An arginine projecting from a helix lies at the heart of this site, surrounded by hydrophobic side chains and further arginines. The target is a hemerythrin-like domain-containing protein from Aquisalimonas sp. 2447, and the binder is a nanobody. All structures and outcomes here come from computation and are untested by experiment.

Target: MADLTDKMRLERCRIIRLLDLQLGSRPGTSEWNDGLNQLERIVERQFAREDDLVLGARCAPNGQGYVRDLYTQVAELRGRVPRLFSEARASNPDMAFMGYLRLSVTLRRWADFLERGI

Starting nanobody: QVQLQESGGGLVQPGGSLRLSCAASGFTGYLIAAGWFRQAPGKEREFVAASNPAYGILNYADSVKGRFTISTDNAKNTVYLQMNSLNSGDTAVYYCAADFLYRGGSYGSNGKLYWGQGTQVTVSS

Numbering is sequential along each chain, without an antibody scheme. That central arginine is target Arg102. Substitutions always belong to the binder, and each variant is compared with the working design, the best so far.

We begin with p.Gly111Asp in CDR3, where glycine's backbone hydrogen-bonds to target Arg102. When it is applied, predicted binding weakens greatly, and no reliable pose emerges. Although an acid seems suited to arginine, this one may disturb the loop.

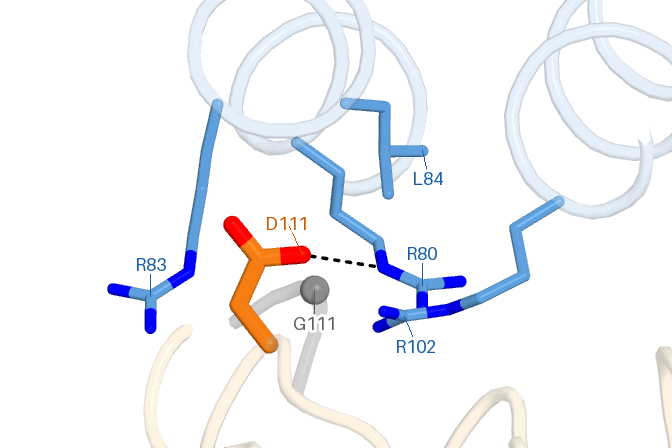
Position 111 in p.Gly111Asp near target Arg83 and Arg102, with the old residue gray, the new orange and target residues blue. These views use one predicted model apiece and draw its polar contacts as dashes; only those that persist from model to model count as bonds in the text.

In CDR1, p.Gly35Trp replaces a residue that grazes target Met98. As a result, computed affinity decreases. Tryptophan reaches target Arg102, but binder Tyr30, Ile32 and Tyr55 lose packing, suggesting that its bulk displaces them.

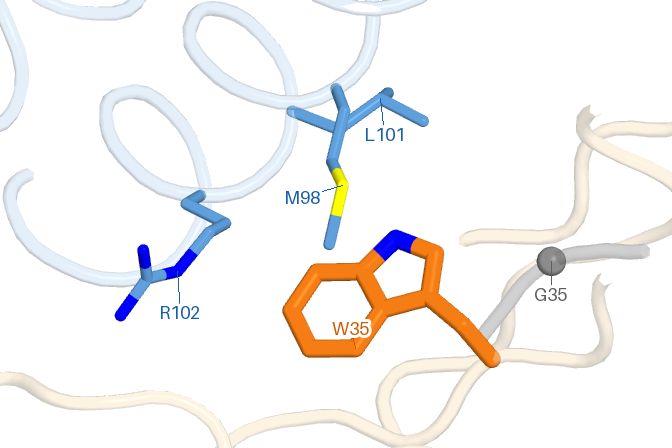
p.Gly35Trp beside target Met98 and Arg102.

Next come p.Tyr30Asn, p.Ile32Val, p.Asn59Ala and p.Gly105Leu. The old residues respectively contact target Arg109, Arg102 with Val105, Phe97, and Glu76. The combination is predicted to be strongly affinity-reducing. No dependable complex forms, perhaps because several contacts are trimmed together.

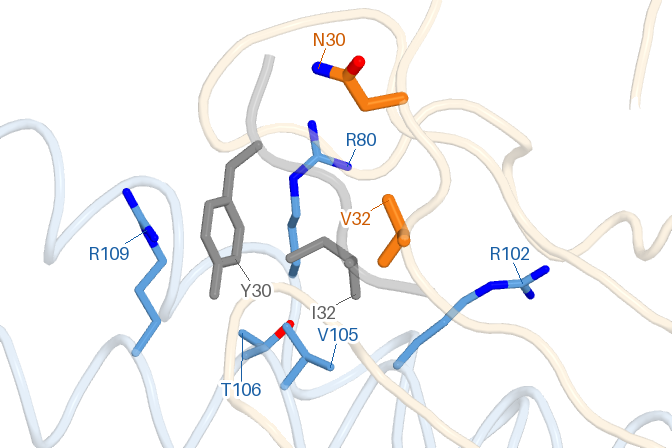
p.Ile32Val and p.Tyr30Asn near target Val105 and Arg109.

Another variant combines p.Asn52Phe, p.Tyr55Glu, p.Tyr102Arg and p.Leu113Asp. Beforehand, these positions respectively touch target Val105; Val105, Arg108 and Asp112; Glu76, faintly; and Met98 and Arg102. It is predicted to bind more weakly than the working design. Phenylalanine packs broadly and the new acids pair with target Arg109 and Arg102, but the pose shifts and binder Tyr30 and Ile32 lose their packing, which may outweigh the gains.

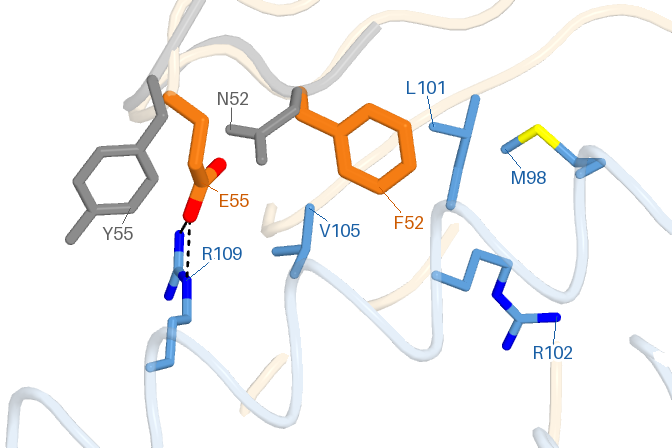
p.Tyr55Glu and p.Asn52Phe near target Val105 and Arg109, with the old binder overlaid on the new pose.

Consider p.Leu31Ile, p.Asn52Asp and p.Tyr102Pro. Binder Leu31 has no steady contact, Asn52 rests on target Val105, and binder Tyr102 skims target Glu76. With these applied, modelled binding strengthens, and this becomes the working design. Binder Asp52 packs against target Leu101 and Val105, while the binder's own Leu101 reaches target Arg109. Neither the isoleucine nor the proline makes steady contact, though proline may stiffen CDR3. Their contributions cannot be separated.

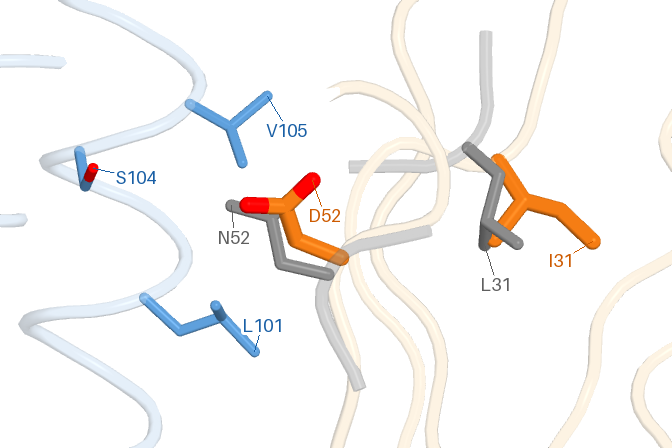
p.Asn52Asp and p.Leu31Ile, with target Leu101 and Val105.

Now take p.Tyr30Leu, p.Ile57Asp, p.Asp99Glu and p.Leu113Ile. The originals respectively engage target Arg109, Leu101, Arg80 with Arg102, and Met98 with Arg102. Predicted affinity falls steeply, without a trustworthy pose. Putting charge against target Leu101 is one plausible cost.

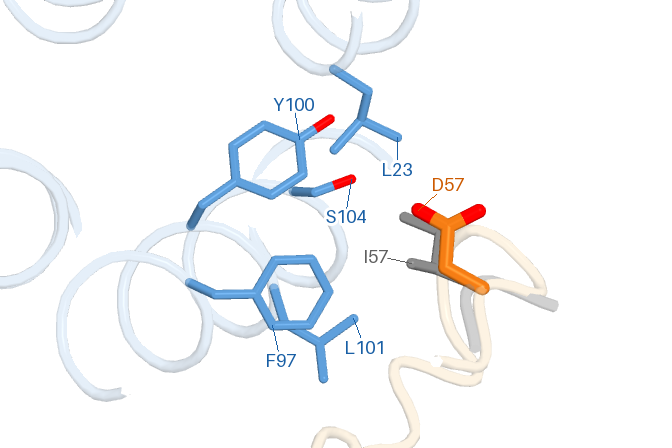
p.Ile57Asp overlaid on the earlier pose, near target Phe97 and Leu101.

The substitutions p.Tyr55Val, p.Ile57Leu, p.Leu101Asp and p.Leu113Phe alter, in order, contacts with target Val105, Arg108 and Asp112; Leu101; Leu77 and Arg109; and Met98 and Arg102. Together they are sharply affinity-reducing in the model, which finds no convincing placement. Valine cannot reproduce tyrosine's reach or hydroxyl bond, which may contribute.

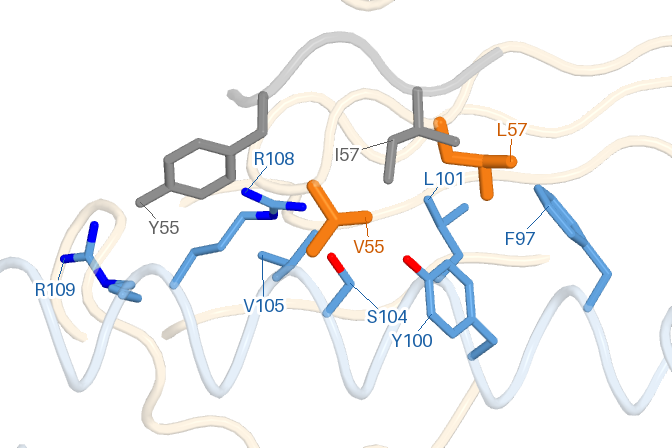
p.Tyr55Val and p.Ile57Leu overlaid on the earlier pose, near target Leu101, Val105 and Arg108.

In CDR2, p.Ala54Glu replaces an alanine with no lasting target contact. This variant is expected to bind more strongly and is carried forward. Glutamate forms a salt bridge with target Arg109, apparently worth more than any repulsion from nearby target Asp112.

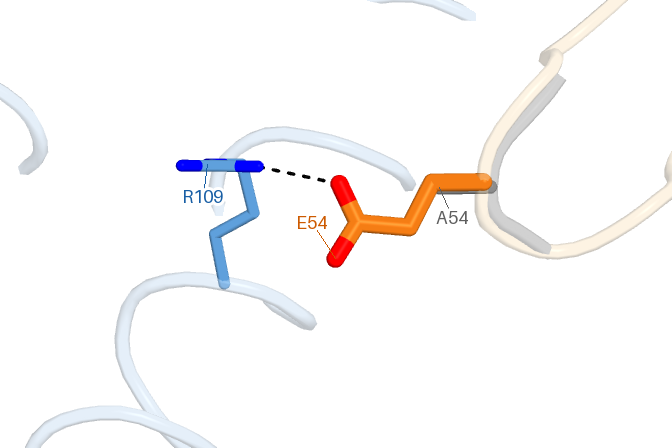
p.Ala54Glu beside target Arg109.

Next are p.Ile57Tyr, p.Gly105Tyr, p.Gly108Ile and p.Lys112Trp. Binder Ile57 lies against target Leu101, Gly105 bonds through its backbone to target Glu76, Gly108 has no steady partner, and Lys112 brushes target Arg83 and Arg102. Once they are applied, modelled binding weakens greatly. No credible pose remains, possibly because every replacement adds bulk.

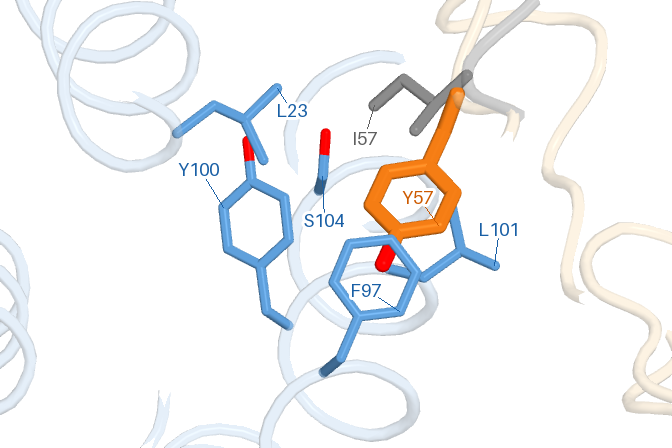
p.Ile57Tyr overlaid on the earlier pose, near target Phe97 and Leu101.

With p.Ala33Val, p.Asp52Asn and p.Leu101Gln, the first two positions start against target Leu101, the second also against Val105, and the third against target Leu77 and Arg109. Computed affinity decreases. Valine adds packing on target Arg102 and glutamine hydrogen-bonds to target Arg109, but binder Asn52 retains only glancing contact and Tyr55 loses its hold on target Arg109. The loosened CDR2 may explain the decline.

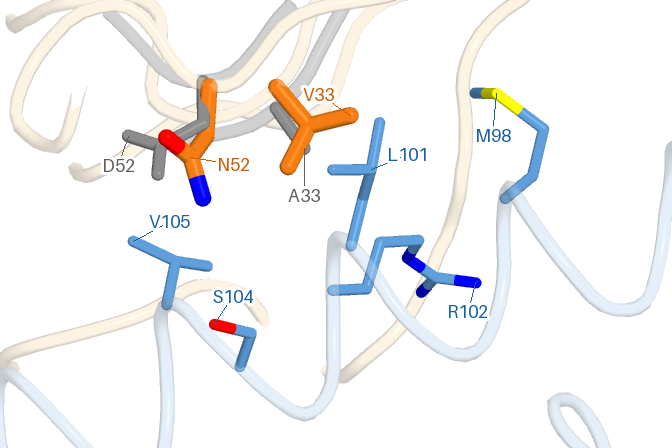
p.Ala33Val and p.Asp52Asn near target Leu101, Arg102 and Val105.

The substitution p.Gly111Arg revisits the backbone link to target Arg102. It is predicted to be heavily affinity-reducing and yields no reliable complex. A long, positive side chain is probably unwelcome among the target's arginines.

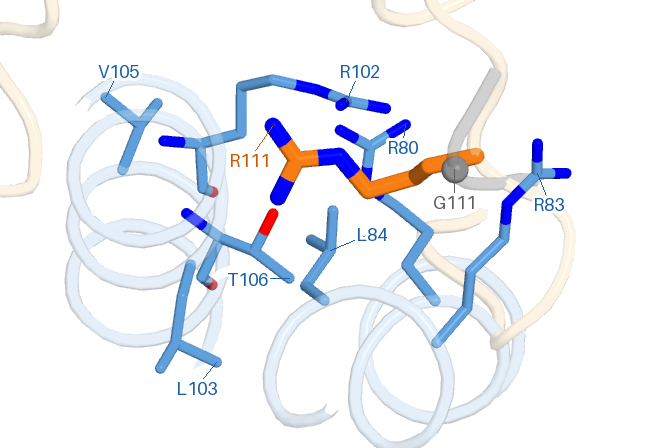
p.Gly111Arg overlaid on the earlier pose, near target Arg80, Arg83 and Arg102.

Another set comprises p.Tyr30Ile, p.Leu101Asp, p.Gly104Thr and p.Gly111Asn. By now binder Tyr30 only grazes target Arg109, and Gly104 only grazes target Glu76. Binder Leu101 packs against target Leu77 and Arg109, and Gly111 bonds to target Arg102. The variant is predicted to bind more strongly, and becomes the working design. Binder Asp101 forms a salt bridge with target Arg109, Asn111 makes backbone bonds to target Arg83 and Arg102, and Pro102 settles against target Glu76 and Leu77. The new polar links may drive the gain, though none is isolated. Position 111 evidently accepts a neutral side chain here, and p.Leu101Asp need not have caused the earlier loss that included it.

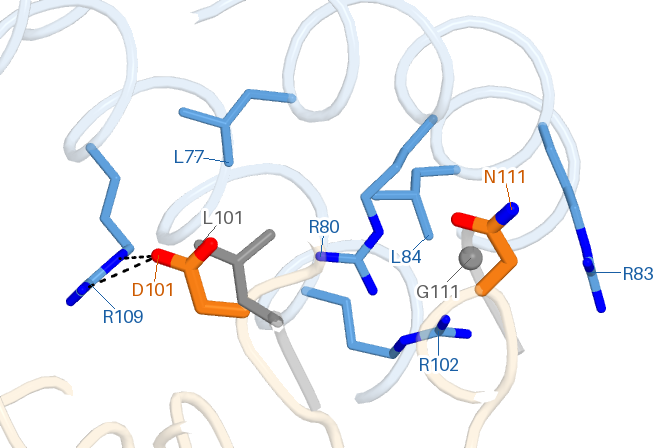
p.Gly111Asn and p.Leu101Asp among target Arg83, Arg102 and Arg109.

Within CDR3, p.Asp99Glu, p.Asp101Phe and p.Tyr107Thr replace, respectively, salt bridges to target Arg80 and Arg102, a salt bridge to target Arg109, and packing on target Glu76. With these in place, predicted binding weakens markedly. Glutamate keeps its bridges, and phenylalanine and threonine pack more widely, yet the charge pair at binder position 101 disappears, as does some packing elsewhere. These losses may contribute, but the contacts hardly explain so large a drop.

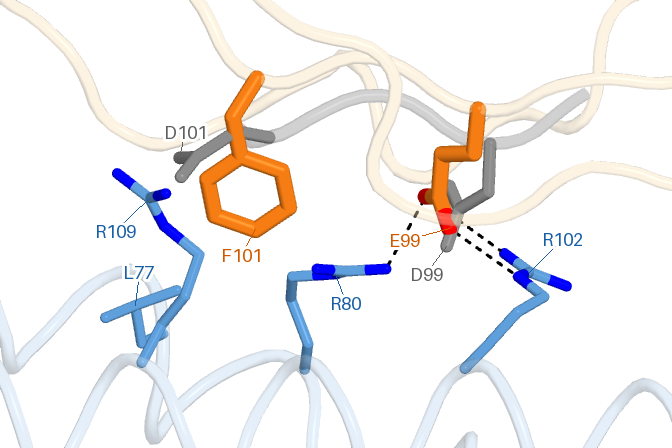
p.Asp99Glu and p.Asp101Phe near target Arg80, Arg102 and Arg109.

On its own, p.Asp99Trp removes the acid bridging target Arg80 and Arg102. Modelled affinity plunges, and no dependable pose is found. A bulky neutral ring likely cannot substitute for a compact counter-charge.

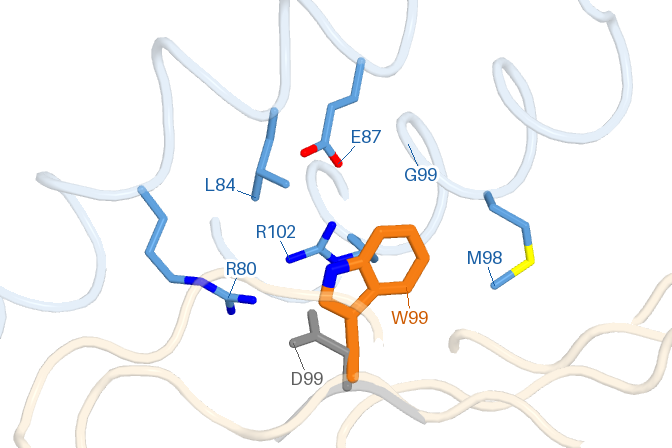
p.Asp99Trp overlaid on the earlier pose, near target Arg80 and Arg102.

Now p.Asp99Glu accompanies p.Asp101Gln, p.Pro102Phe and p.Tyr107Pro. The aspartates pair with target Arg80, Arg102 and Arg109, proline packs against target Glu76, Leu77 and Arg80, and tyrosine against target Glu76. The set is computed to be severely affinity-reducing, with no settled placement. Losing a charge and relocating a proline may disrupt CDR3.

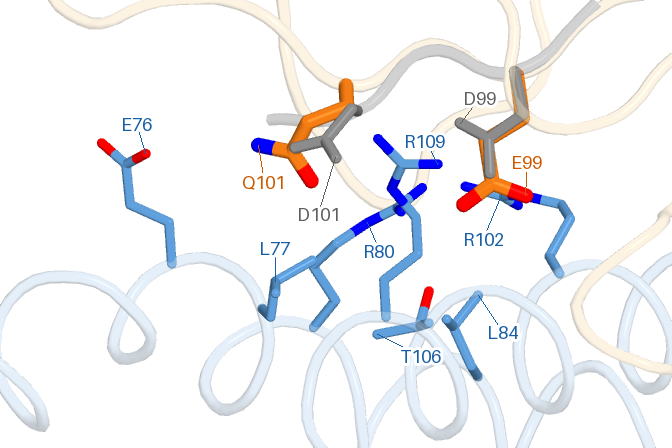
p.Asp99Glu and p.Asp101Gln overlaid on the earlier pose, near target Arg80, Arg102 and Arg109.

The substitutions p.Ile32Phe, p.Ser51Val, p.Glu54Gly and p.Asn59Trp respectively affect packing on target Val105 and Arg109, slight contact with target Leu101, a salt bridge to target Arg109, and packing on target Phe97. Expected binding is weaker than the working design's. Phenylalanine additionally reaches target Leu77, but binder positions 54 and 101 both lose their bridges to target Arg109, the likeliest cost.

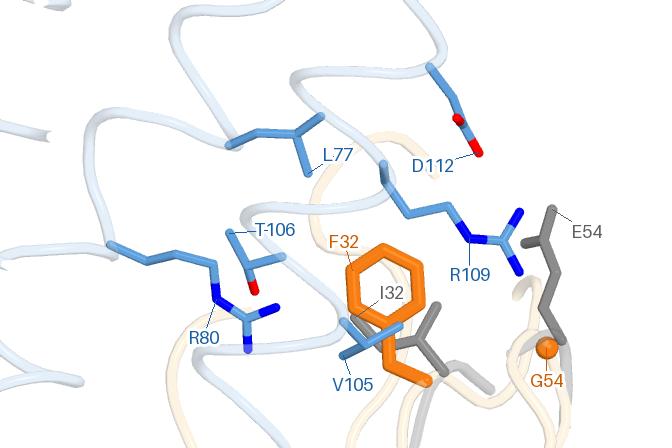
p.Ile32Phe and p.Glu54Gly near target Leu77, Val105 and Arg109.

Take p.Ile32Val, p.Tyr55His and p.Asp99Trp. Isoleucine rests on target Val105 and Arg109, tyrosine packs and hydrogen-bonds along the helix bearing target Arg108, Arg109 and Asp112, and aspartate bridges target Arg80 and Arg102. When these are applied, binding is expected to weaken drastically. No reliable pose appears, and p.Asp99Trp could suffice, since it has that effect alone.

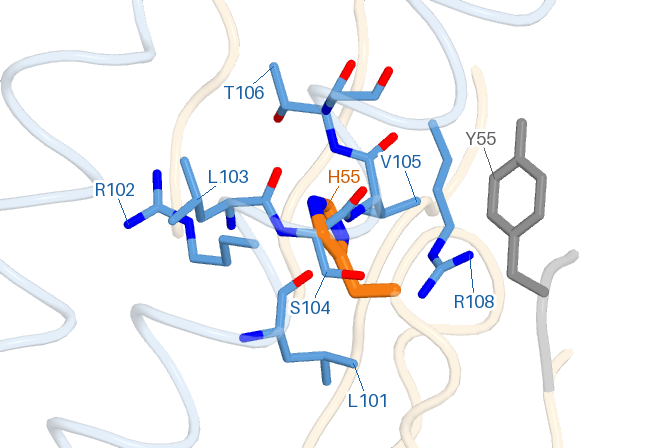
p.Tyr55His overlaid on the earlier pose, near target Val105 and Arg108.

The best design overall carries p.Tyr30Ile, p.Leu31Ile, p.Asn52Asp, p.Ala54Glu, p.Leu101Asp, p.Tyr102Pro, p.Gly104Thr and p.Gly111Asn. It is predicted to bind far better than the starting nanobody, with a confidently modelled interface.

Final nanobody: QVQLQESGGGLVQPGGSLRLSCAASGFTGIIIAAGWFRQAPGKEREFVAASDPEYGILNYADSVKGRFTISTDNAKNTVYLQMNSLNSGDTAVYYCAADFDPRTGSYGSNNKLYWGQGTQVTVSS

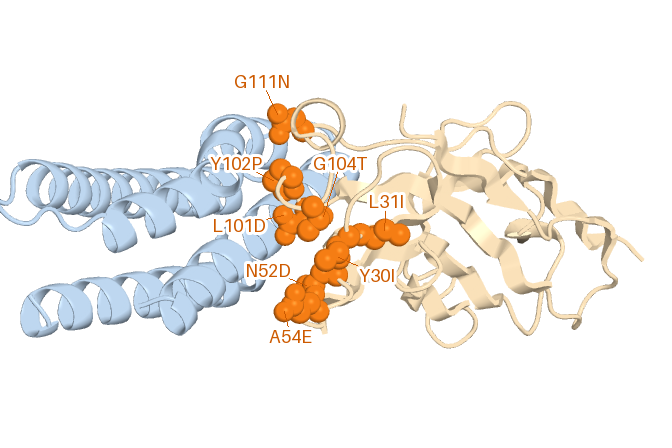
The final complex, with the target pale blue, the binder pale orange and substituted side chains as orange spheres.

The predictions favor acids placed to meet this target's arginines: binder Asp99 for target Arg80 and Arg102, and binder Glu54 and Asp101 for target Arg109. Single substitutions support positions 54 and 99 most directly. At binder position 111 they favor glycine or asparagine, preserving the backbone bond to target Arg102.

Around these polar links, the favored designs keep hydrophobic packing: binder Ile32 on target Val105, binder Ala33 and Ile57 on target Leu101, and binder Phe37 and Leu113 on target Met98. Binder Tyr55 supplies both a ring and a hydrogen bond near target Asp112, while binder Pro102 covers target Leu77. The predictions discourage tryptophan at binder positions 35 and 99, aspartate or arginine at 111, and combinations that trade established salt bridges for extra packing.